The target was an archaeal ribosomal RNA large subunit methyltransferase E, or possibly one domain of it. Its site was a mostly helical surface with adjoining loops, where aromatic and aliphatic side chains lay among polar and charged ones.

Target sequence: MRKDFYFKKAKSQGYLARSIYKLFEVNKKYKLISPNSKVLDLGCSPGSWVQACLELNVKEIVGVDINEVKIEDKRFKFIKKDINKLDTKKLGKFDVVLSDLAPSTSGNKDLDVDRSINLSYTALKIAKKTLKPNGNFLVKVFQGSEFEELLKEIKKYFQFTKSYKPKSTRKSSKEIYIIAIKYIK

Starting binder, a nanobody (VHH): EVQLVESGGGLVQPGGSLTLSCAASGSTSRIFIMAWYRQAPGKKRELVAGITRFGQTEYMDSVKGRFTISRDNAKNSVYLQMNSLRAEDTAVYYCAALQLIPGSGGDLRDYWGQGTLVTVSS

Here is the predicted structure of the unmutated complex.
């Protein structure tokens, strides 16, 4: 694969393509999502990652978002709900939890970073309740002063944890991903 | 491999309409996204509209409300309905497809058509 492939393609592609490239870039490197796995996607709208998971031949994907996602596939189940109100007991257990949550832009960068951190902690709380042993977790966060504390907290629960900024991410973006592999109950 | 064949380009007056079509043939499984790009002389190729296999769409700002992308998965085809055409819409329009290579764990391949010329002129 050519070194500049993802950058040129991602930048020349719209949002839908860039979103798909980010997930595949991460998955190619870290193998978070395998065929026949059960996936929970937090903040699944508009559905780019749901589509990507379905094409990776997951067994089942459950998506949660306050916004509609109109994907019809027997392997996809959609829950229209705020993740803060999600009843995790009804969900069962998953091999992978994905979170691509971001706050609405407020115009205040510090507030947006704080909201992103809070969403990431909520995603971790859900992951701890819904991941199978040895399950994987991927969470987006806006990089800021509390990022290292979040990374340390996630490290307590997984055998391997790393921050990663996909090459397909826009250079001006504060977004970064935390990759957490093999959940330690 | 995937081959893409565009059709429907031509000369049209400002305010007019055209429908572009693109048919994919060959090994067409796992095409995530089909899209239309355009390139005017001396300019960079730019995304016009994209659509996923499940019907999610995006558009460049200057065409929103004027252009509609649609997709027929059974025919492996994508369409661009272009209304209220303007002189600045004059370009070669390219069909593109993004495919996940089976068994690769995430390798993506893109395909491009040869292009169809759209000229908007008085």

Every structure and every effect on binding described here was predicted by computation, not measured. Residues are numbered sequentially along each chain, without an antibody numbering scheme. All changes were in the binder, and each variant was built on and compared with the baseline, the best design up to that point.

The first variant was Thr52Trp + Asp107Ala. In CDR2, Thr52 had rested against the target's Gln51 and hydrogen-bonded to it, while Asp107 in CDR3 had formed a salt bridge with target Lys28. Predicted affinity held about level, and the starting design remained the baseline. Trp52 lay against target Leu16 and Gln51, and Ala107 still touched Lys28. New hydrogen bonds, from binder Gln56 to target Gln51 and from the binder's Gly105 backbone to target Asn27, may have helped offset the lost polar contacts.

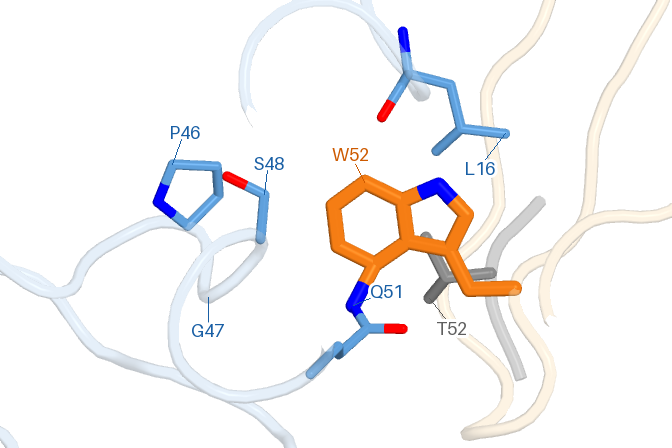
Thr52Trp near target Leu16 and Gln51, with the old side chain in gray, the new one in orange and target residues in blue. The close-ups each come from a single predicted structure, whose polar contacts are dashed; the text counts only contacts that most of the models share.

Gln56Asp altered a CDR2 residue that had hydrogen-bonded to the backbone of target Pro46 and lain against Gly47. The change was predicted to diminish binding and was dropped. Asp56 only grazed the target and made no such bond. Aspartate is shorter than glutamine and lacks its amide hydrogen-bond donor, which probably left it unable to engage that backbone.

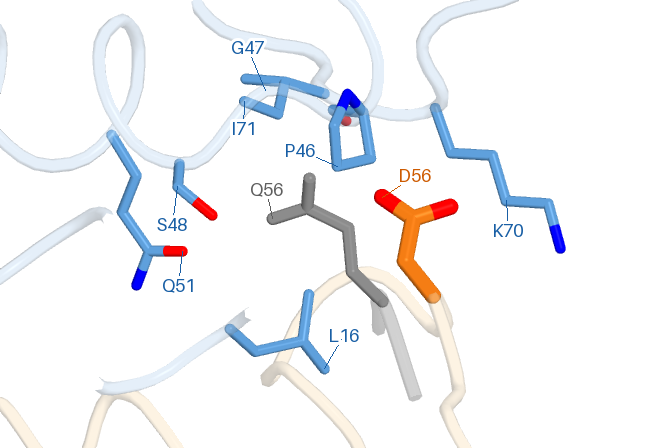
Gln56Asp beside target Leu16, Pro46, Gly47 and Lys70.

Phe54Met + Glu58Leu replaced two CDR2 residues. Phe54 had sat against target Gln51, Leu54 and Ile71; Glu58 had touched target Gly14 and Leu16 and hydrogen-bonded to the backbone of Tyr15 and Leu16. Predicted affinity fell, so neither change was kept. The variant could not be placed reliably on the target, leaving its contacts unknown. A leucine side chain cannot make glutamate's hydrogen bonds, but losing the aromatic ring could also have mattered.

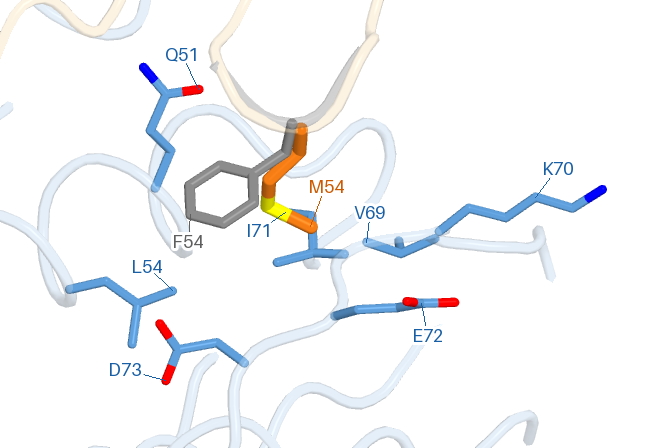
Phe54Met, with the variant laid onto the baseline's pose, near target Gln51, Leu54 and Ile71.

Gly106Ala added a methyl group in CDR3, where the glycine had only brushed target Tyr6 and Phe24. Predicted binding was essentially unchanged, and the baseline stood. Ala106 settled against Phe24, while binder Asp110 lost its salt bridge to target Lys9. The gain and the loss may have cancelled, or both may have been minor.

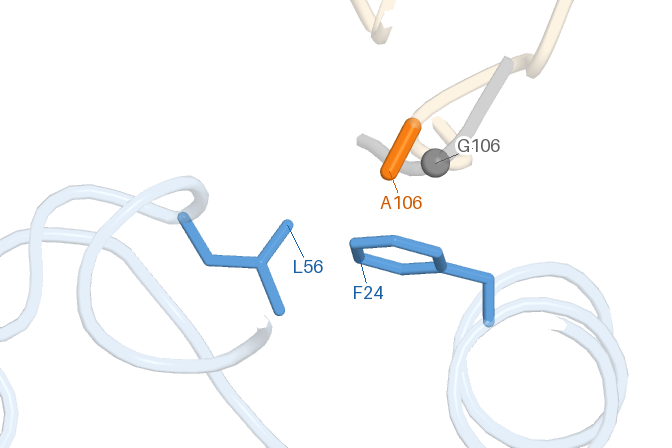
Gly106Ala with target Phe24 and Leu56.

Asp110Phe exchanged the CDR3 aspartate that had paired with target Lys9 for an aromatic residue. This left predicted affinity about where it was, and the aspartate stayed. Phe110 leaned on target Gln13 instead, suggesting that the salt bridge was worth little or that the new contact made up for it.

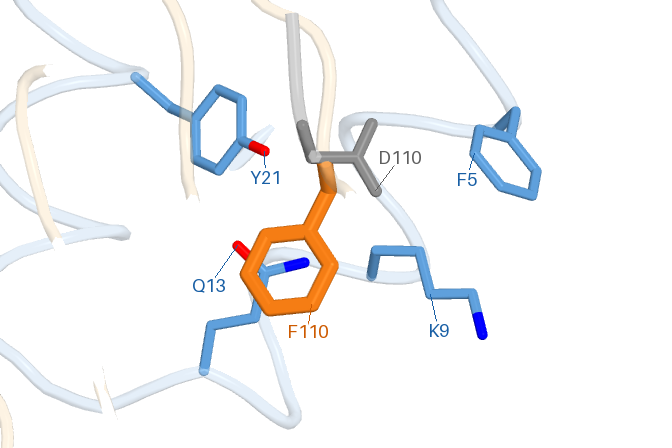
Asp110Phe among target Phe5, Lys9, Gln13 and Tyr21.

Leu98Ala trimmed a CDR3 side chain that had rested on target Tyr21. Predicted affinity rose, and this variant became the baseline. Ala98 still touched Tyr21, which binder Phe32 now reached too. Hydrogen bonds formed from binder Gln56 to target Gln51 and from the binder's Gly105 backbone to target Asn27, although binder Ile33 and Gln56 lost contact with target Leu16 and Gly47, respectively. The smaller residue plausibly gave the surrounding loops room to seat better.

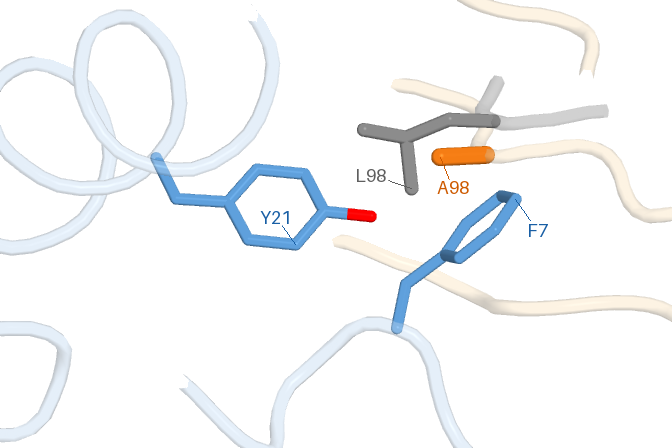
Leu98Ala with target Phe7 and Tyr21.

Ala98Ile + Gly106Glu enlarged two CDR3 residues: the alanine on target Tyr21, and the glycine that had skimmed target Phe24, Lys28 and Leu56. The pair was predicted to diminish binding sharply and was discarded. Ile98 hardly met Tyr21, while Glu106 pressed against the glycine's former neighbors and hydrogen-bonded to target Asn27. The hydrogen bonds gained with Leu98Ala disappeared. Added bulk may have unseated the loop, though the cost could not be assigned to either change alone.

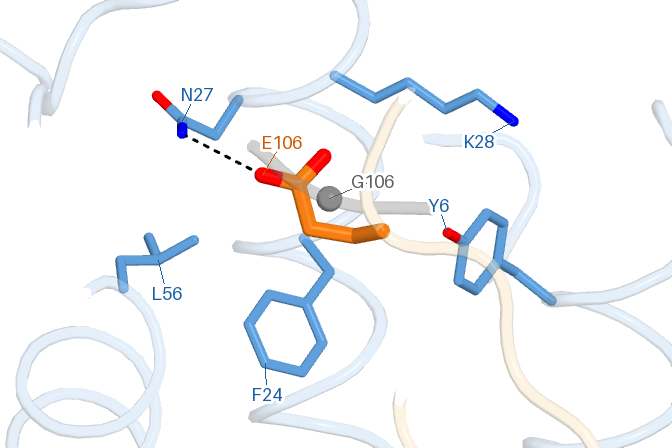
Gly106Glu among target Phe24, Asn27, Lys28 and Leu56.

Next came Gln56Leu + Leu100Ile. Gln56 had touched target Leu16 and hydrogen-bonded to Gln51 and the Pro46 backbone; Leu100 in CDR3 had lain against target Phe24, Glu55 and Leu56. Predicted affinity fell, and the baseline was retained. The binder's new Leu56 met target Gly47 and Ile71 without hydrogen bonds, and Ile100 no longer reached the target's Leu56. Loss of the amide was a likely contributor, as with Gln56Asp, but was not isolated here.

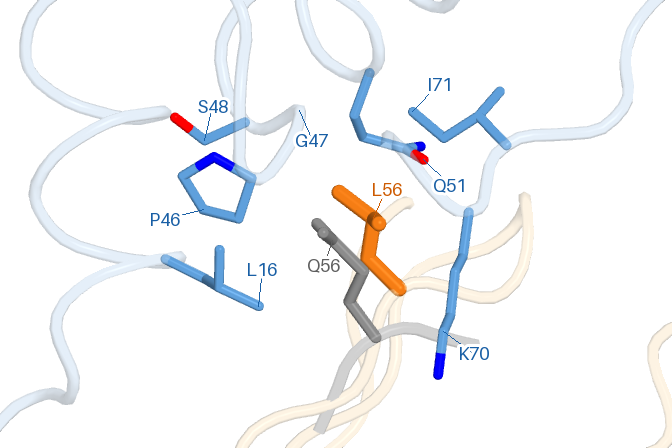
Gln56Leu near target Pro46, Gly47, Gln51 and Ile71.

Phe54Asn put a small polar group in place of the CDR2 ring that had covered target Gln51, Leu54 and Ile71. With it, predicted affinity fell, so phenylalanine stayed. Asn54 hydrogen-bonded to Gln51 and still touched Ile71, but lost target Leu54, and binder Gln56 gave up its own bond to Gln51. The new polar contacts apparently could not replace a broad ring on this partly hydrophobic patch.

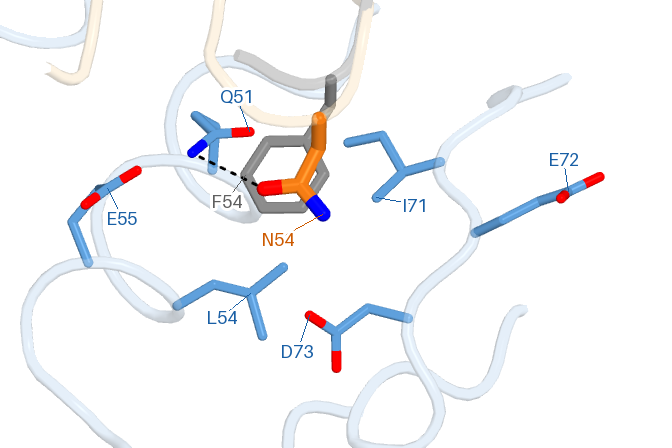
Phe54Asn with target Gln51, Leu54 and Ile71.

Gly105Gln gave a side chain to the CDR3 residue whose backbone had hydrogen-bonded to target Asn27. The predicted effect on binding was neutral, and the change was not carried forward. Gln105 preserved that bond and added contact with target Lys31. The useful interaction here seemed to belong to the backbone, which either residue could supply.

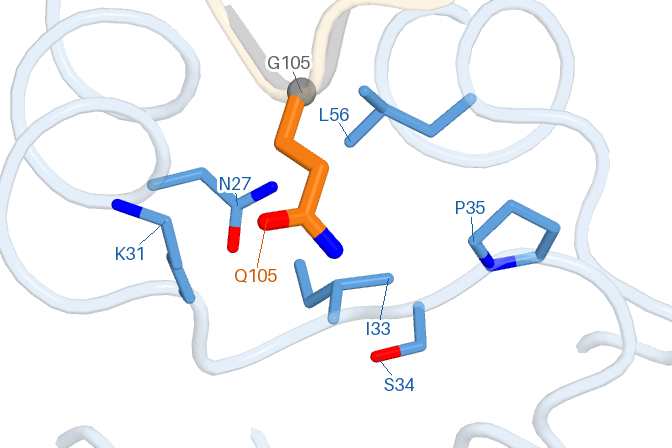
Gly105Gln beside target Asn27 and Lys31.

Glu58Ile changed only the CDR2 glutamate that had hydrogen-bonded to the backbone of target Tyr15 and Leu16. Predicted affinity fell steeply, and the variant was set aside. The binder shifted on the target, with Ile58 now against target Phe5 and Lys8 and binder Ile33 parted from target Ala17. A carboxylate can accept hydrogen bonds from backbone amides and a hydrocarbon cannot, so Glu58 probably anchored the pose. The earlier variant containing Glu58Leu fitted this reading.

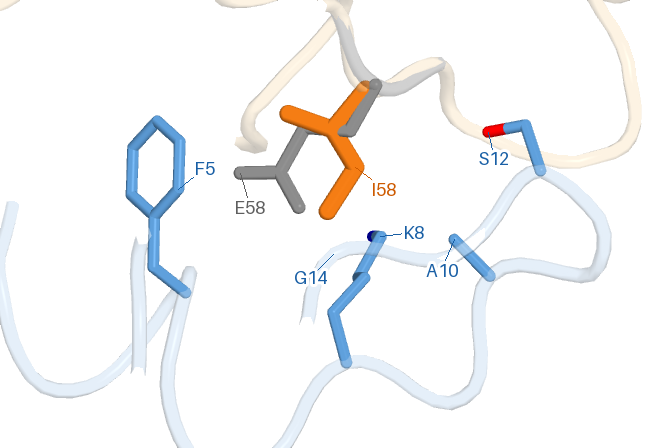
Glu58Ile, with the old binder laid onto the new pose, near target Phe5, Lys8 and Gly14.

Arg30Ser + Ala96Trp spanned two loops. Arg30 in CDR1 had hydrogen-bonded to the backbone of target Glu55, while Ala96 in CDR3 had made no lasting contact with the target. Together the changes were predicted to boost binding, and both entered the baseline. Ser30 scarcely reached Glu55, and Trp96 lay against target Gln13. The large indole may have filled unused space at the interface, but neither change was tested alone.

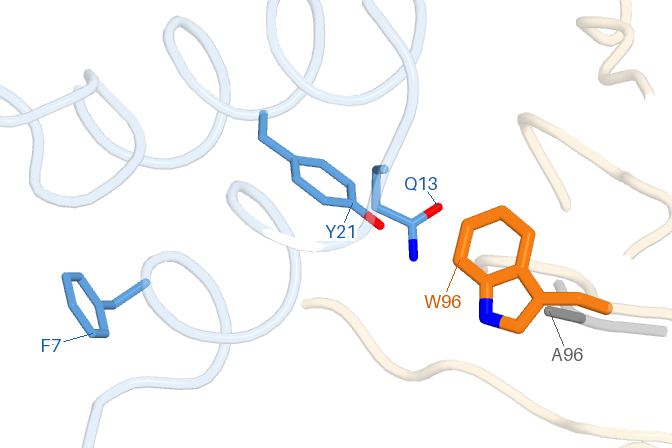
Ala96Trp with target Phe7, Gln13 and Tyr21.

Gln56Val returned to the CDR2 glutamine that had touched target Leu16 and bridged Gln51 and the Pro46 backbone. Predicted affinity fell, and glutamine was kept. Val56 contacted target Leu16 and Ile71 but made neither hydrogen bond. Aspartate, leucine and valine had all lost the bond to Pro46, which pointed to a need for a long side chain with a polar amide tip.

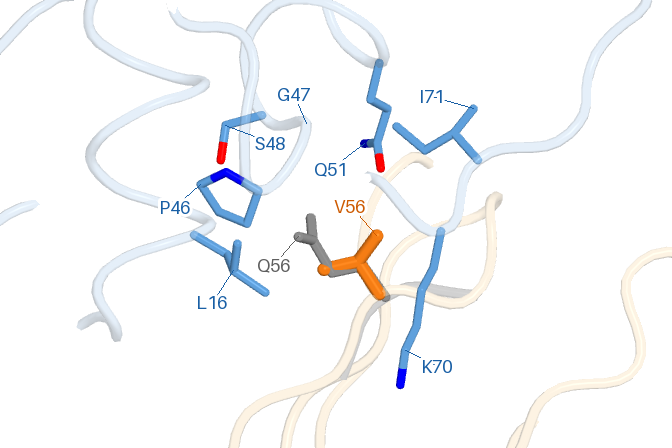
Gln56Val near target Leu16, Pro46, Gln51 and Ile71.

In Phe32Asn + Arg109Leu, the CDR1 phenylalanine had nestled among target Ile20, Tyr21, Phe24 and Glu55, whereas the CDR3 arginine had had no steady partner on the target. A large fall in predicted affinity followed, and the baseline did not move. Asn32 retained only Glu55, and Leu109 touched target Arg2. Uncovering the hydrophobic helix face was the likelier cause, although a cost from Arg109Leu could not be excluded.

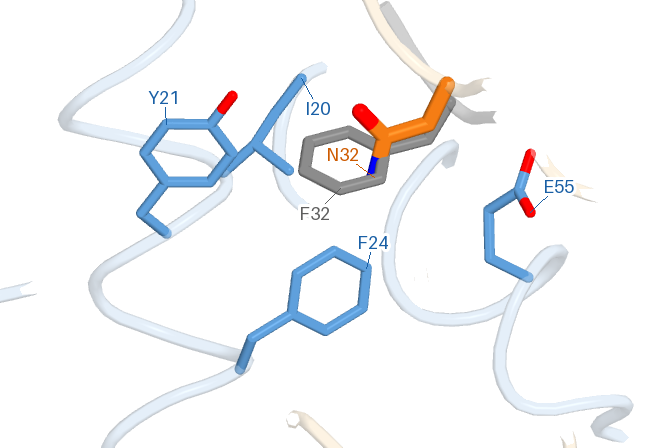
Phe32Asn among target Ile20, Tyr21, Phe24 and Glu55.

Phe54Tyr added a hydroxyl to the CDR2 ring, which in this baseline had touched target Gln51, Leu54, Ile71 and Asp73. Predicted affinity rose, making this the new baseline. Tyr54 stayed against Gln51, Leu54 and Ile71 and hydrogen-bonded to Asp73, while binder Arg53 gained packing against target Glu55. Unlike asparagine, tyrosine offered a polar group without sacrificing the ring, which probably explained their opposite outcomes.

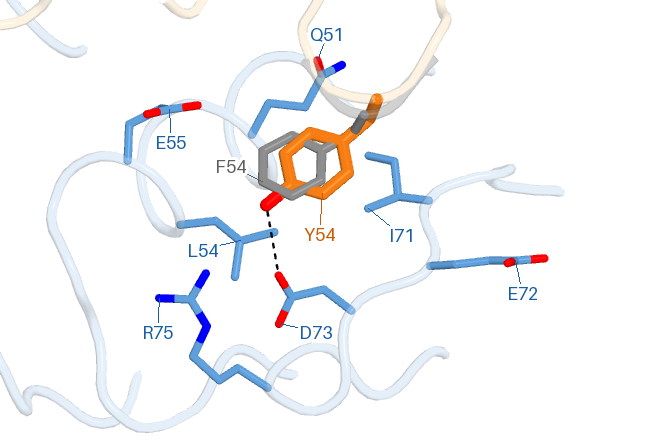
Phe54Tyr with target Gln51, Leu54, Ile71 and Asp73.

Leu108Ile moved the branch point of a CDR3 side chain that had sat among target Phe5, Tyr6, Tyr21 and Phe24. Predicted affinity was much the same, and leucine remained. Ile108 touched the same aromatic residues, suggesting that this cluster accepted either aliphatic shape.

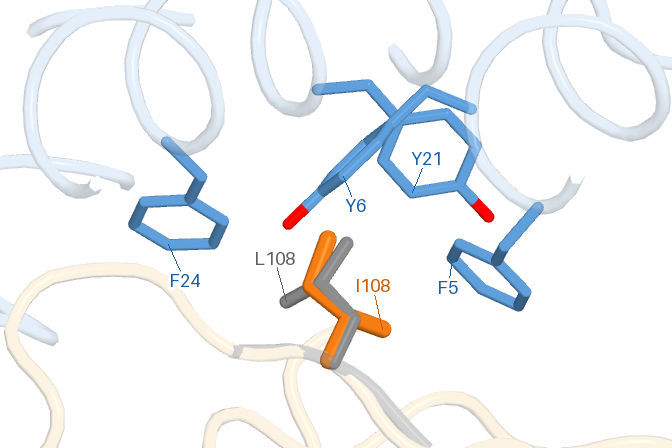
Leu108Ile among target Phe5, Tyr6, Tyr21 and Phe24.

The best design overall carried Arg30Ser + Phe54Tyr + Ala96Trp + Leu98Ala. Its predicted affinity was far above that of the start, and its interface was modelled with confidence.

Final sequence: EVQLVESGGGLVQPGGSLTLSCAASGSTSSIFIMAWYRQAPGKKRELVAGITRYGQTEYMDSVKGRFTISRDNAKNSVYLQMNSLRAEDTAVYYCWAAQLIPGSGGDLRDYWGQGTLVTVSS

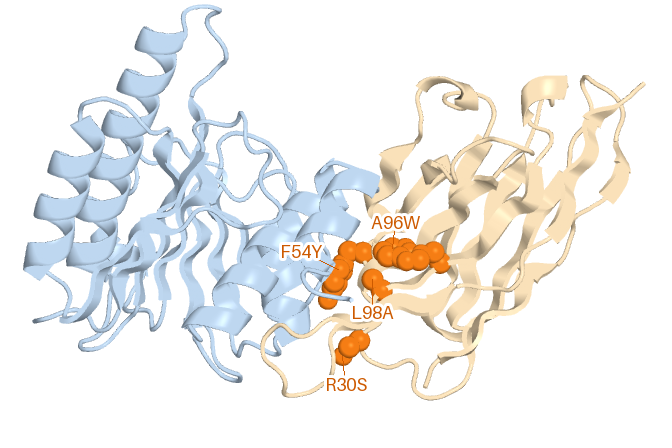
The whole final complex, with the target in pale blue, the binder in pale orange and the side chains that differ from the start as orange spheres.

Against this target, the predictions favored hydrophobic cover for the helical face and well-placed hydrogen bonds beside it. Binder Phe32, Leu100 and Leu108 covered the patch around target Tyr21 and Phe24, with isoleucine about as good at position 108. In CDR2, the predictions favored glutamate at 58 for the backbone of target Tyr15 and Leu16, glutamine at 56 for target Pro46 and Gln51, and an aromatic ring at 54, preferably tyrosine to reach target Asp73. They also favored a small residue at binder position 98, and tryptophan at 96 together with serine at 30. The salt bridges of binder Asp107 and Asp110 appeared replaceable. The changes to avoid, by these predictions, were hydrophobic residues at binder positions 56 and 58, aspartate at 56 and asparagine at 54, along with two seen only in paired changes: losing the ring at 32, and placing isoleucine at 98 with glutamate at 106.